User: The target is a DUF7718 domain-containing protein from Anaerolineae, possibly just one domain of it. Its sequence mixes greasy and charged residues, so how does a binder cover the first kind without stranding the second away from water?

Target: MAQLNAPEDKVCKTLAQETAFEVSLDLGVMMRVRFVRQRNRIISFVVQLECLIDNNWYPIIRYDTAHQFAHYDILRPDGTQDKRPMSVTDFNEALTYAQQDIKANFRYYRTRFEGWLNE

Starting 71-residue minibinder: QVLGERFSNVEAFIMFVKLMGLDSEDAQRGLKQFLKENPISREELYEEMNELLGVTREEFDKLYDAAKALQ

Predicted starting complex, target first:
């Protein structure tokens, strides 16, 4: 008999946990984190840097597990994107790396994107 | 700068603390905000953080007391 910590639900998702949080890294700079953990393993995630530029919020870079492997998308103002595999392939490690990379490098990513906006 | 941390549950907060570091101002601000929205006792939060991150009582108390001292 399965039992959840959450009071409302003991249905088919009893083994998976969904977690989300947002971090303001600076004025007009947001990191959004979402992941699903099952039996202490990360089975999927999205970590996205967003920046407010000229009164518009833009996604700048996204790390995720779409297509069932860890990769990141370099996003451009014209809607195009470059997909690159992460050198870290374990999802637990990849999730940690993605957050640390954005925390450390968001100013560079923002500046690069702003340069593209002015082309 | 004033606000910015939103946590879907206790685990989200704890993983946020792991990311920012137990001794960071961000962890302190995050805890202050988290406690406004979540009716968790000090002892319950300690137990969760110890279970998920292995924090000692001393480390936890340092963070908690610092967060309570914030204005």
């Amino acid at each position: 008999m399965a039992q959840l910590n959450a009071p409302e639900d003991k249905v088919c998702k009893t083994l998976a946990q969904e977690t989300a949080f947002e971090v303001s890294l600076d004025l007009g700079v947001m990191m959004r984190v979402r992941f699903v953990r099952q039996r202490n393993r990360i089975i999927s995630f999205v970590v996205q840097l967003e920046c407010l530029i000229d009164n518009n919020w833009y996604p700048i870079i996204r790390y995720d597990t779409a297509h069932q492997f860890a990769h990141y998308d370099i996003l451009r103002p014209d809607g195009t994107q470059d997909k690159r595999p992460m050198s870290v392939t374990d999802f637990n490690e990849a999730l940690t790396y993605a957050q640390q990379d954005i925390k450390a490098n968001f100013r560079y990513y923002r500046t690069r994107f702003e340069g593209w906006l002015n082309e | 700068q004033v606000l910015g941390e939103r946590f879907s549950n206790v685990e989200a907060f704890i993983m946020f603390v792991k990311l920012m570091g137990l001794d960071s101002e961000d962890a302190q601000r995050g805890l202050k905000q988290f406690l406004k929205e979540n009716p968790i006792s000090r002892e319950e939060l300690y137990e969760e953080m110890n279970e998920l991150l292995g924090v000692t009582r001393e480390e936890f108390d340092k963070l908690y007391d610092a967060a309570k001292a914030l204005q």

Advisor: It needs a close fit, with partners for any polar groups it buries. All structures and changes in binding here are computed, not measured. Each mutant is compared with the baseline, the best design so far. At first that is the starting sequence, which has no reliable placement on the target.

User: Would the binder bind better or worse after F7K?

Advisor: Worse, by prediction. The substitution puts a flexible, charged side chain in place of an aromatic ring on the binder's first strand. Neither version docks convincingly, so no contact can be blamed.

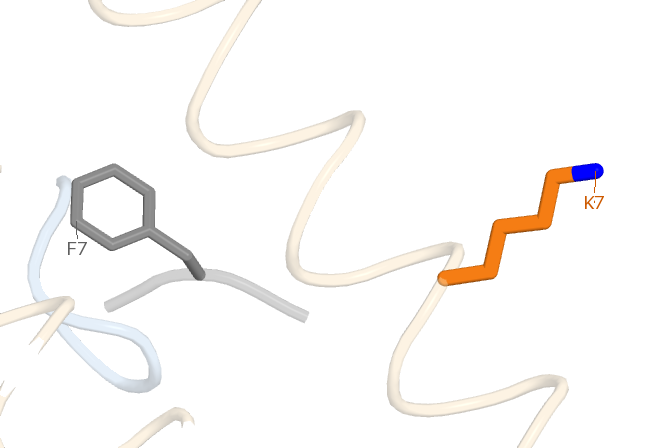
F7K, with the old binder laid onto the new pose; close-ups show the old side chain in gray, the new one in orange and target residues in blue, though none is near enough here. Dashes in these pictures mark polar contacts in a single prediction; the discussion ignores those that don't recur across predictions.

User: Does the F7L variant hold on to the target more tightly?

Advisor: Seemingly not; its predicted grip loosens. Leucine keeps the position hydrophobic, which hints that greasiness alone cannot replace binder Phe7. The pose remains uncertain.

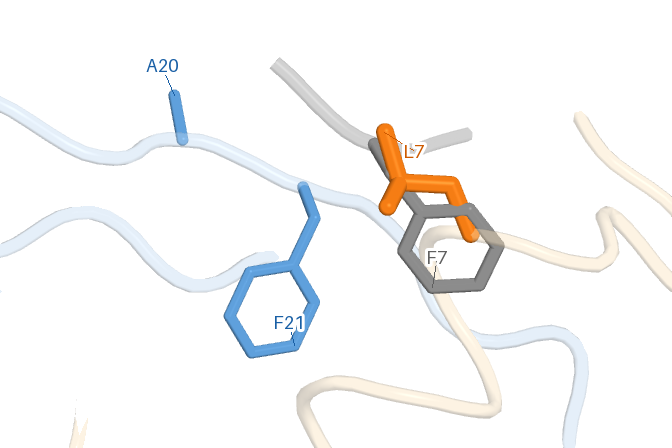
F7L beside target Ala20 and Phe21.

User: Quick question: does N9L make the binder bind the target better?

Advisor: No, it is predicted to bind worse. Asparagine often stabilizes turns through hydrogen bonds that a leucine side chain cannot make. That might matter in this binder loop, but there is no dependable pose to check it against.

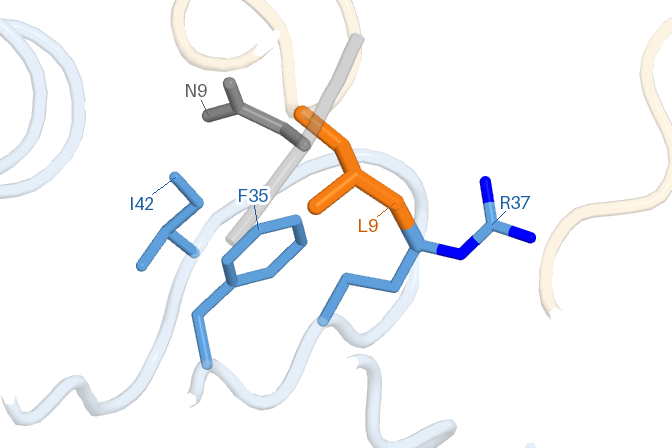
N9L near target Phe35, Arg37 and Ile42, with the old binder laid onto the new pose.

User: Better or worse after S8V?

Advisor: Worse, the model suggests. Binder Ser8 lies in the same loop, and valine replaces its hydroxyl with a branched hydrocarbon. The binder still finds no clear position, so the cause is open.

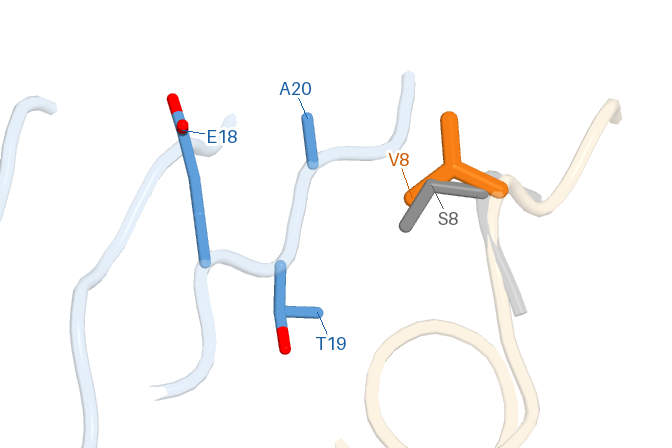
S8V beside target Glu18, Thr19 and Ala20.

User: Does the E11A variant hold on more tightly?

Advisor: Apparently not; the computed grip weakens. Alanine suits the binder's first helix, so losing the long, polar side chain of Glu11 seems a likelier cost than disturbing the helix. No trustworthy contacts are available to confirm that.

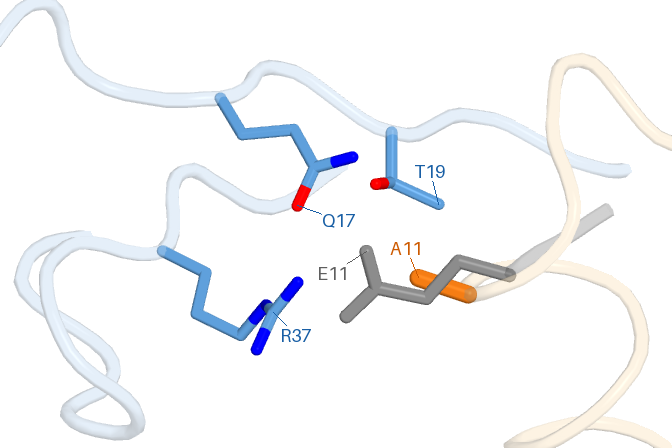
E11A near target Gln17, Thr19 and Arg37.

User: Does F7V improve binding?

Advisor: No, predicted binding falls, and the placement stays unresolved. Valine generally favors strands, yet it joins lysine and leucine in falling short of phenylalanine. The large, flat ring may be what this position needs.

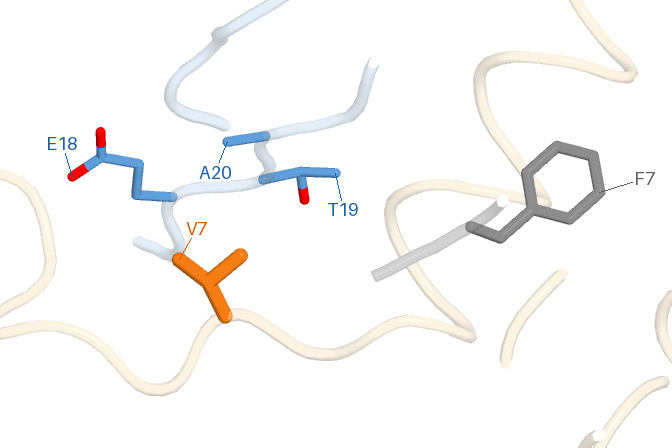
F7V near target Glu18, Thr19 and Ala20, with the old binder laid onto the new pose.

User: Would it bind better or worse after S8D?

Advisor: Worse, according to the prediction, again without a settled pose. Both a greasy and an acidic replacement fall short of binder Ser8, so the loop may prefer something small, neutral and polar. The baseline is still the starting sequence.

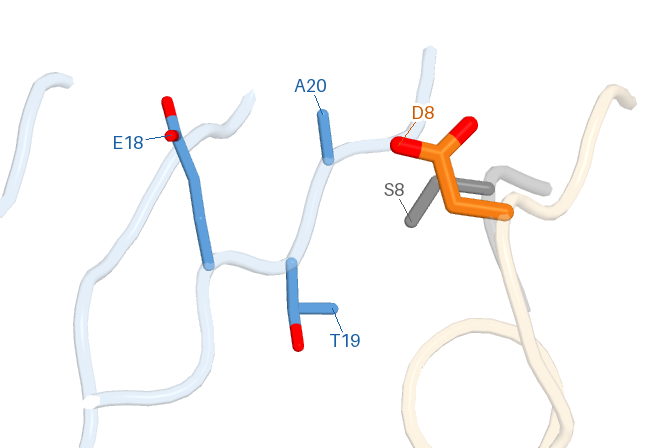
S8D beside target Glu18, Thr19 and Ala20.

User: Does the M15E variant grip the target more tightly?

Advisor: Seemingly yes; predicted binding improves, and this mutant becomes the baseline. With methionine there is no credible pose, but now the binder docks. Its Glu15, on the first helix, rests against target Phe21 and Phe35, forms a salt bridge with Arg37 and hydrogen-bonds to Gln99.

Glutamate plausibly suits this mixed patch because its carbon stem can lie on the rings while its tip reaches polar partners. Whether the gain comes from adding glutamate or removing methionine is not clear from this comparison.

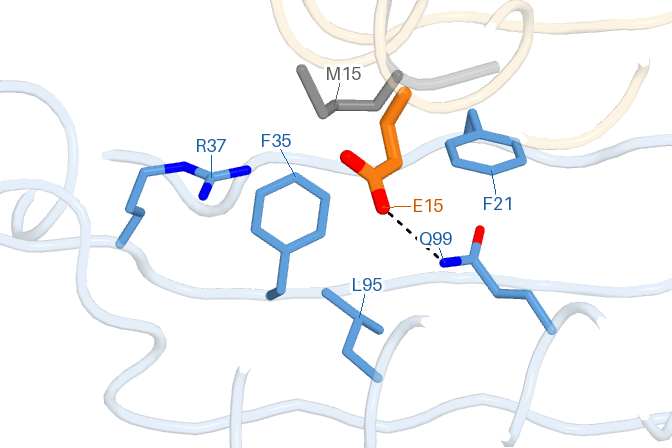
M15E among target Phe21, Phe35, Arg37, Leu95 and Gln99.

User: Quick question: does E15S make it bind better?

Advisor: No, predicted binding stays about the same. Serine keeps the contact with target Phe35 but gives up Phe21, the Arg37 salt bridge and the Gln99 hydrogen bond. Elsewhere, binder Leu19 gains a backbone hydrogen bond to target Lys103, which may compensate.

So the salt bridge appears dispensable, and part of the earlier gain may come from replacing methionine with something polar. The baseline keeps Glu15.

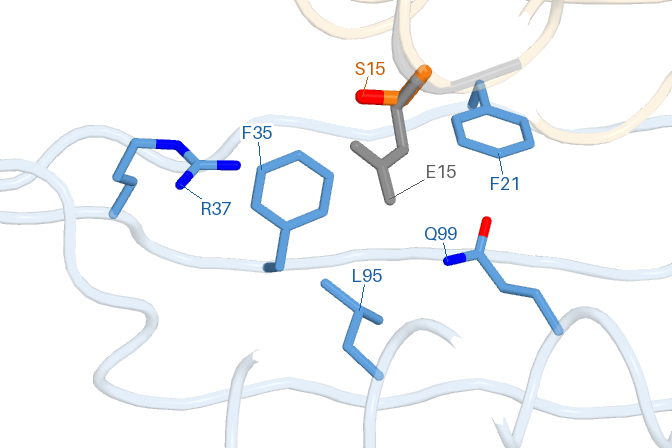
E15S among target Phe21, Phe35, Arg37, Leu95 and Gln99.

User: Would binding be better or worse after G4Y?

Advisor: Far better, by prediction, so G4Y joins M15E in the baseline. Gly4, on the binder's first strand, only grazes target Glu22 and Met30. Tyrosine lies against both, and its backbone pairs with that of target Ser24. Binder Leu3 also gains a backbone pairing with Ser24 and a contact with Asp26, while binder Val2 settles onto target Val23.

The ring probably covers surface that glycine leaves bare. Tyrosine also favors an extended backbone, which may help this whole stretch line up along the target's strand.

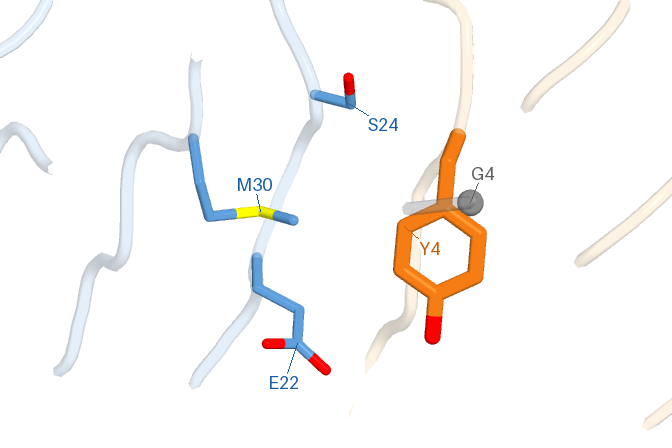
G4Y beside target Glu22, Ser24 and Met30.

User: Does the E11G variant hold on more tightly?

Advisor: Seemingly not; its predicted grip loosens drastically. In the baseline, binder Glu11 lies against target Thr19, Phe35 and Arg37, forming a salt bridge with the arginine. With glycine, the binder no longer has a reliable pose at all.

Glycine removes the side chain and tends to loosen helices, and both effects could contribute. Since alanine also does worse in the starting design, side-chain length probably matters here.

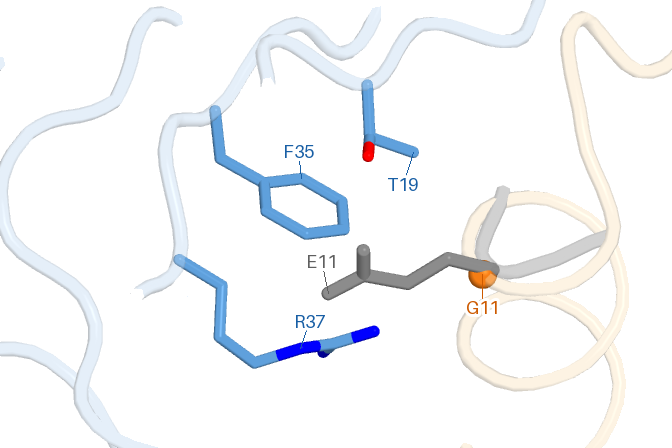
E11G near target Thr19, Phe35 and Arg37.

User: Does E5A make it bind better?

Advisor: Yes, computed binding goes up, and the baseline becomes G4Y/E5A/M15E. Binder position 5 touches target Val23 with either side chain, so the visible changes are elsewhere. Binder Tyr4 gains a hydrogen bond to target Glu22 and a further backbone hydrogen bond to Ser24. Binder Leu3 trades its backbone pairing with Ser24 for a different hydrogen bond to that residue and leaves Asp26. Binder Lys18 loses its hydrogen bond to target Thr96.

Removing a negative charge near Glu22 may let the strand seat more comfortably, with a methyl group enough to meet Val23.

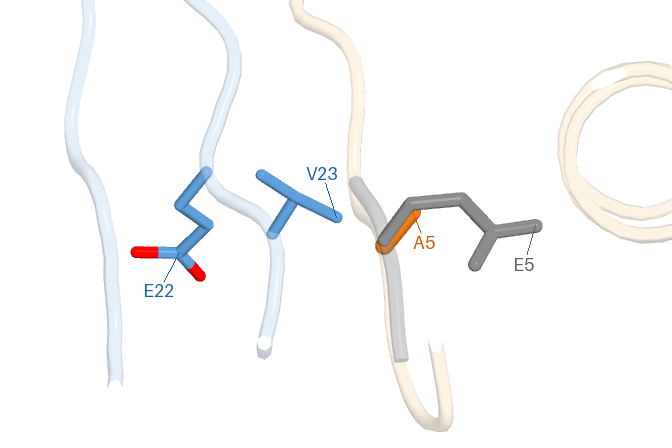
E5A beside target Glu22 and Val23.

User: Better or worse after E15Y?

Advisor: Worse, the prediction says. Tyrosine keeps only the contact with target Phe35, losing those that glutamate makes with Phe21, Arg37 and Gln99. The binder's strand shifts too, with Tyr4 leaving target Glu22 and resting on Ser24.

Serine gives up similar contacts at little cost in an earlier baseline, so bulk is the likelier problem. Aromatic neighbors on the target do not guarantee room for another ring.

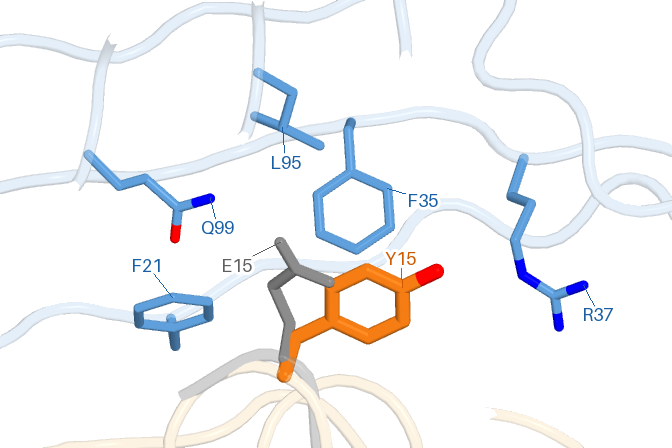
E15Y among target Phe21, Phe35, Arg37, Leu95 and Gln99.

User: Does the Q1N variant hold the target more tightly?

Advisor: Seemingly not; its modelled grip stays similar. Either amide at the binder's tip only brushes target Ser24, Leu25 and Asp26, so shortening it has little to disturb. The baseline keeps Gln1.

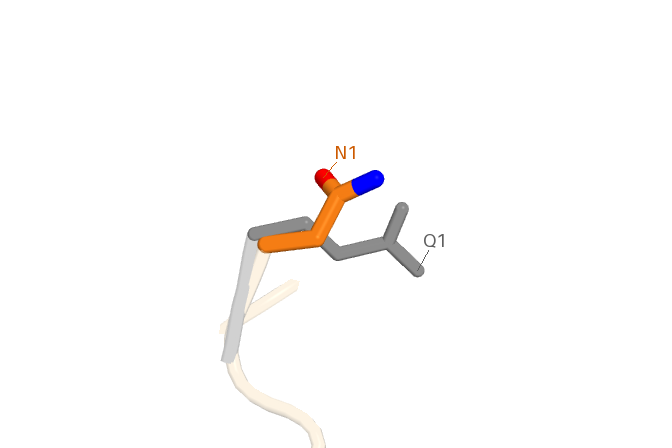
Q1N, with no target residue close enough to be drawn.

User: Quick question: does F16L improve binding?

Advisor: No, it is expected to stay about the same. Leucine in the binder's first helix covers target Phe21 and Val23, as phenylalanine does. Binder Ala12 loses contact with target Ala20, and binder Lys18 comes close to the like-charged target Arg37, with little net effect. This position seems to need hydrophobic bulk more than aromaticity. Phe16 stays.

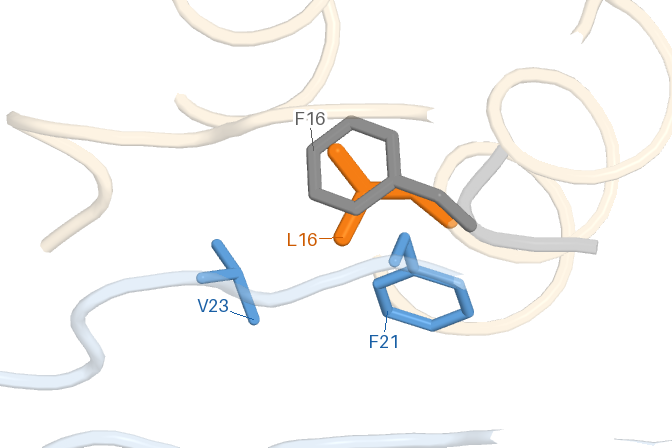
F16L against target Phe21 and Val23.

User: Would it bind better or worse after E11Q?

Advisor: Neither; the prediction is similar, and Glu11 stays. Glutamate hydrogen-bonds to target Thr19, lies against Thr19 and Phe35, and forms a salt bridge with Arg37, whereas glutamine only skims them. Elsewhere, binder Tyr4 loses target Glu22, while binder Leu3 regains its Ser24 backbone pairing and Asp26 contact, and binder Lys18 again hydrogen-bonds to target Thr96.

Those gains may offset the losses. Taken with alanine and glycine, this suggests that a long, polar side chain matters more than the charge, although glutamine's slight contacts do not explain why.

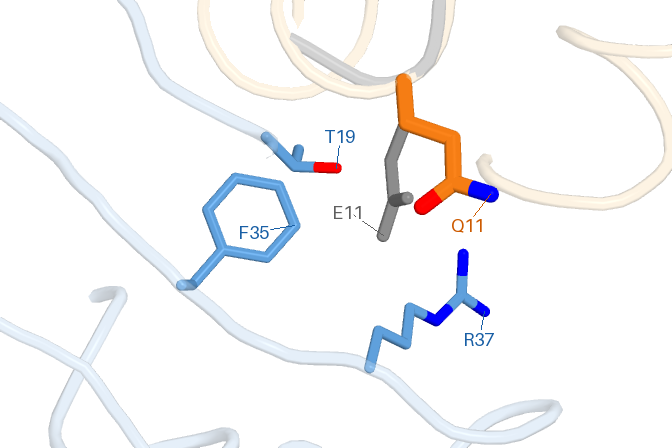
E11Q near target Thr19, Phe35 and Arg37, with the old binder laid onto the new pose.

User: Does the E15R variant hold on more tightly?

Advisor: Apparently not; the predicted grip is far weaker. Arginine still touches target Phe35 but loses Phe21 and Gln99, and it puts a positive charge beside Arg37 where glutamate makes a salt bridge. Binder Ala12 also leaves target Ala20, and the hydrogen bonds to target Ser24 rearrange. Repulsion added to bulk could explain why arginine costs more than tyrosine, while little serine is tolerated.

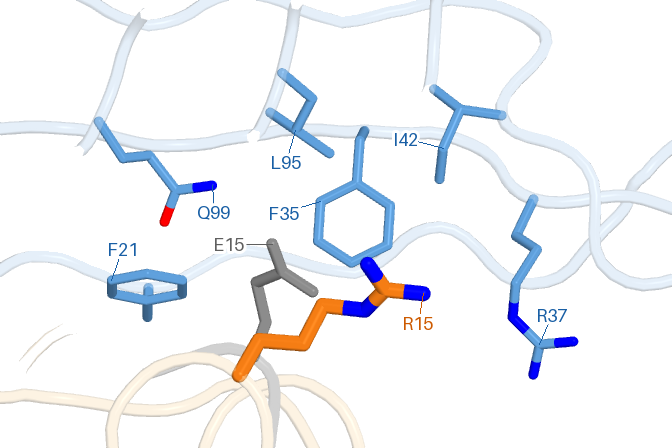
E15R among target Phe21, Phe35, Arg37, Ile42, Leu95 and Gln99.

User: Which design comes out best overall?

Advisor: G4Y/E5A/M15E, which has a confidently modelled interface and is predicted to bind far better than the start.

Final sequence: QVLYARFSNVEAFIEFVKLMGLDSEDAQRGLKQFLKENPISREELYEEMNELLGVTREEFDKLYDAAKALQ

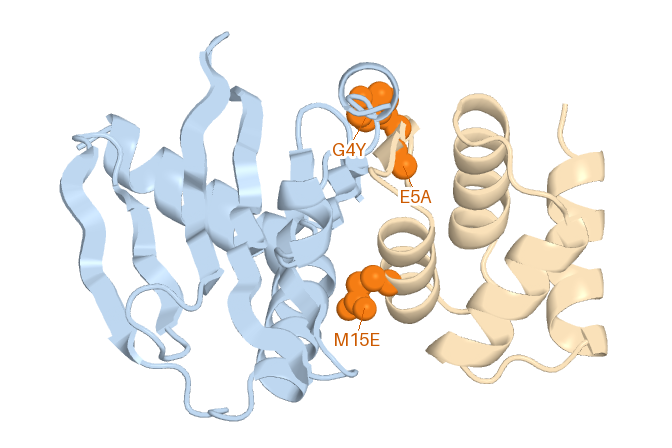
The final complex, with the target in pale blue, the binder in pale orange and the side chains that differ from the start as orange spheres.

User: So what does this target want from a binder?

Advisor: The predictions favor a strand running alongside the target's own, with binder Tyr4, Arg6 and Ser8 pairing backbones with target Ser24, Glu22 and Ala20. Tyrosine at position 4 covers target Glu22 and Met30, and alanine suits position 5 beside Val23. Binder Phe7 lies on target Phe21, while binder Ser8 and Asn9 hydrogen-bond to target Ala20 and Thr19. Keeping those residues is favored, though the evidence comes from mutants with uncertain poses.

The binder's first helix supplies the rest. Position 11 favors a long, polar side chain, glutamate or glutamine. Position 15 favors glutamate or a small polar residue such as serine, and neither position seems to depend on its salt bridge to target Arg37. Position 16 accepts phenylalanine or leucine over target Phe21 and Val23. Binder Leu19 and Met20 reach the target helix around Lys103, but their side-chain preferences are untested.

The predictions argue against glycine at position 4, glutamate at 5, alanine or glycine at 11, and methionine, tyrosine or especially arginine at 15.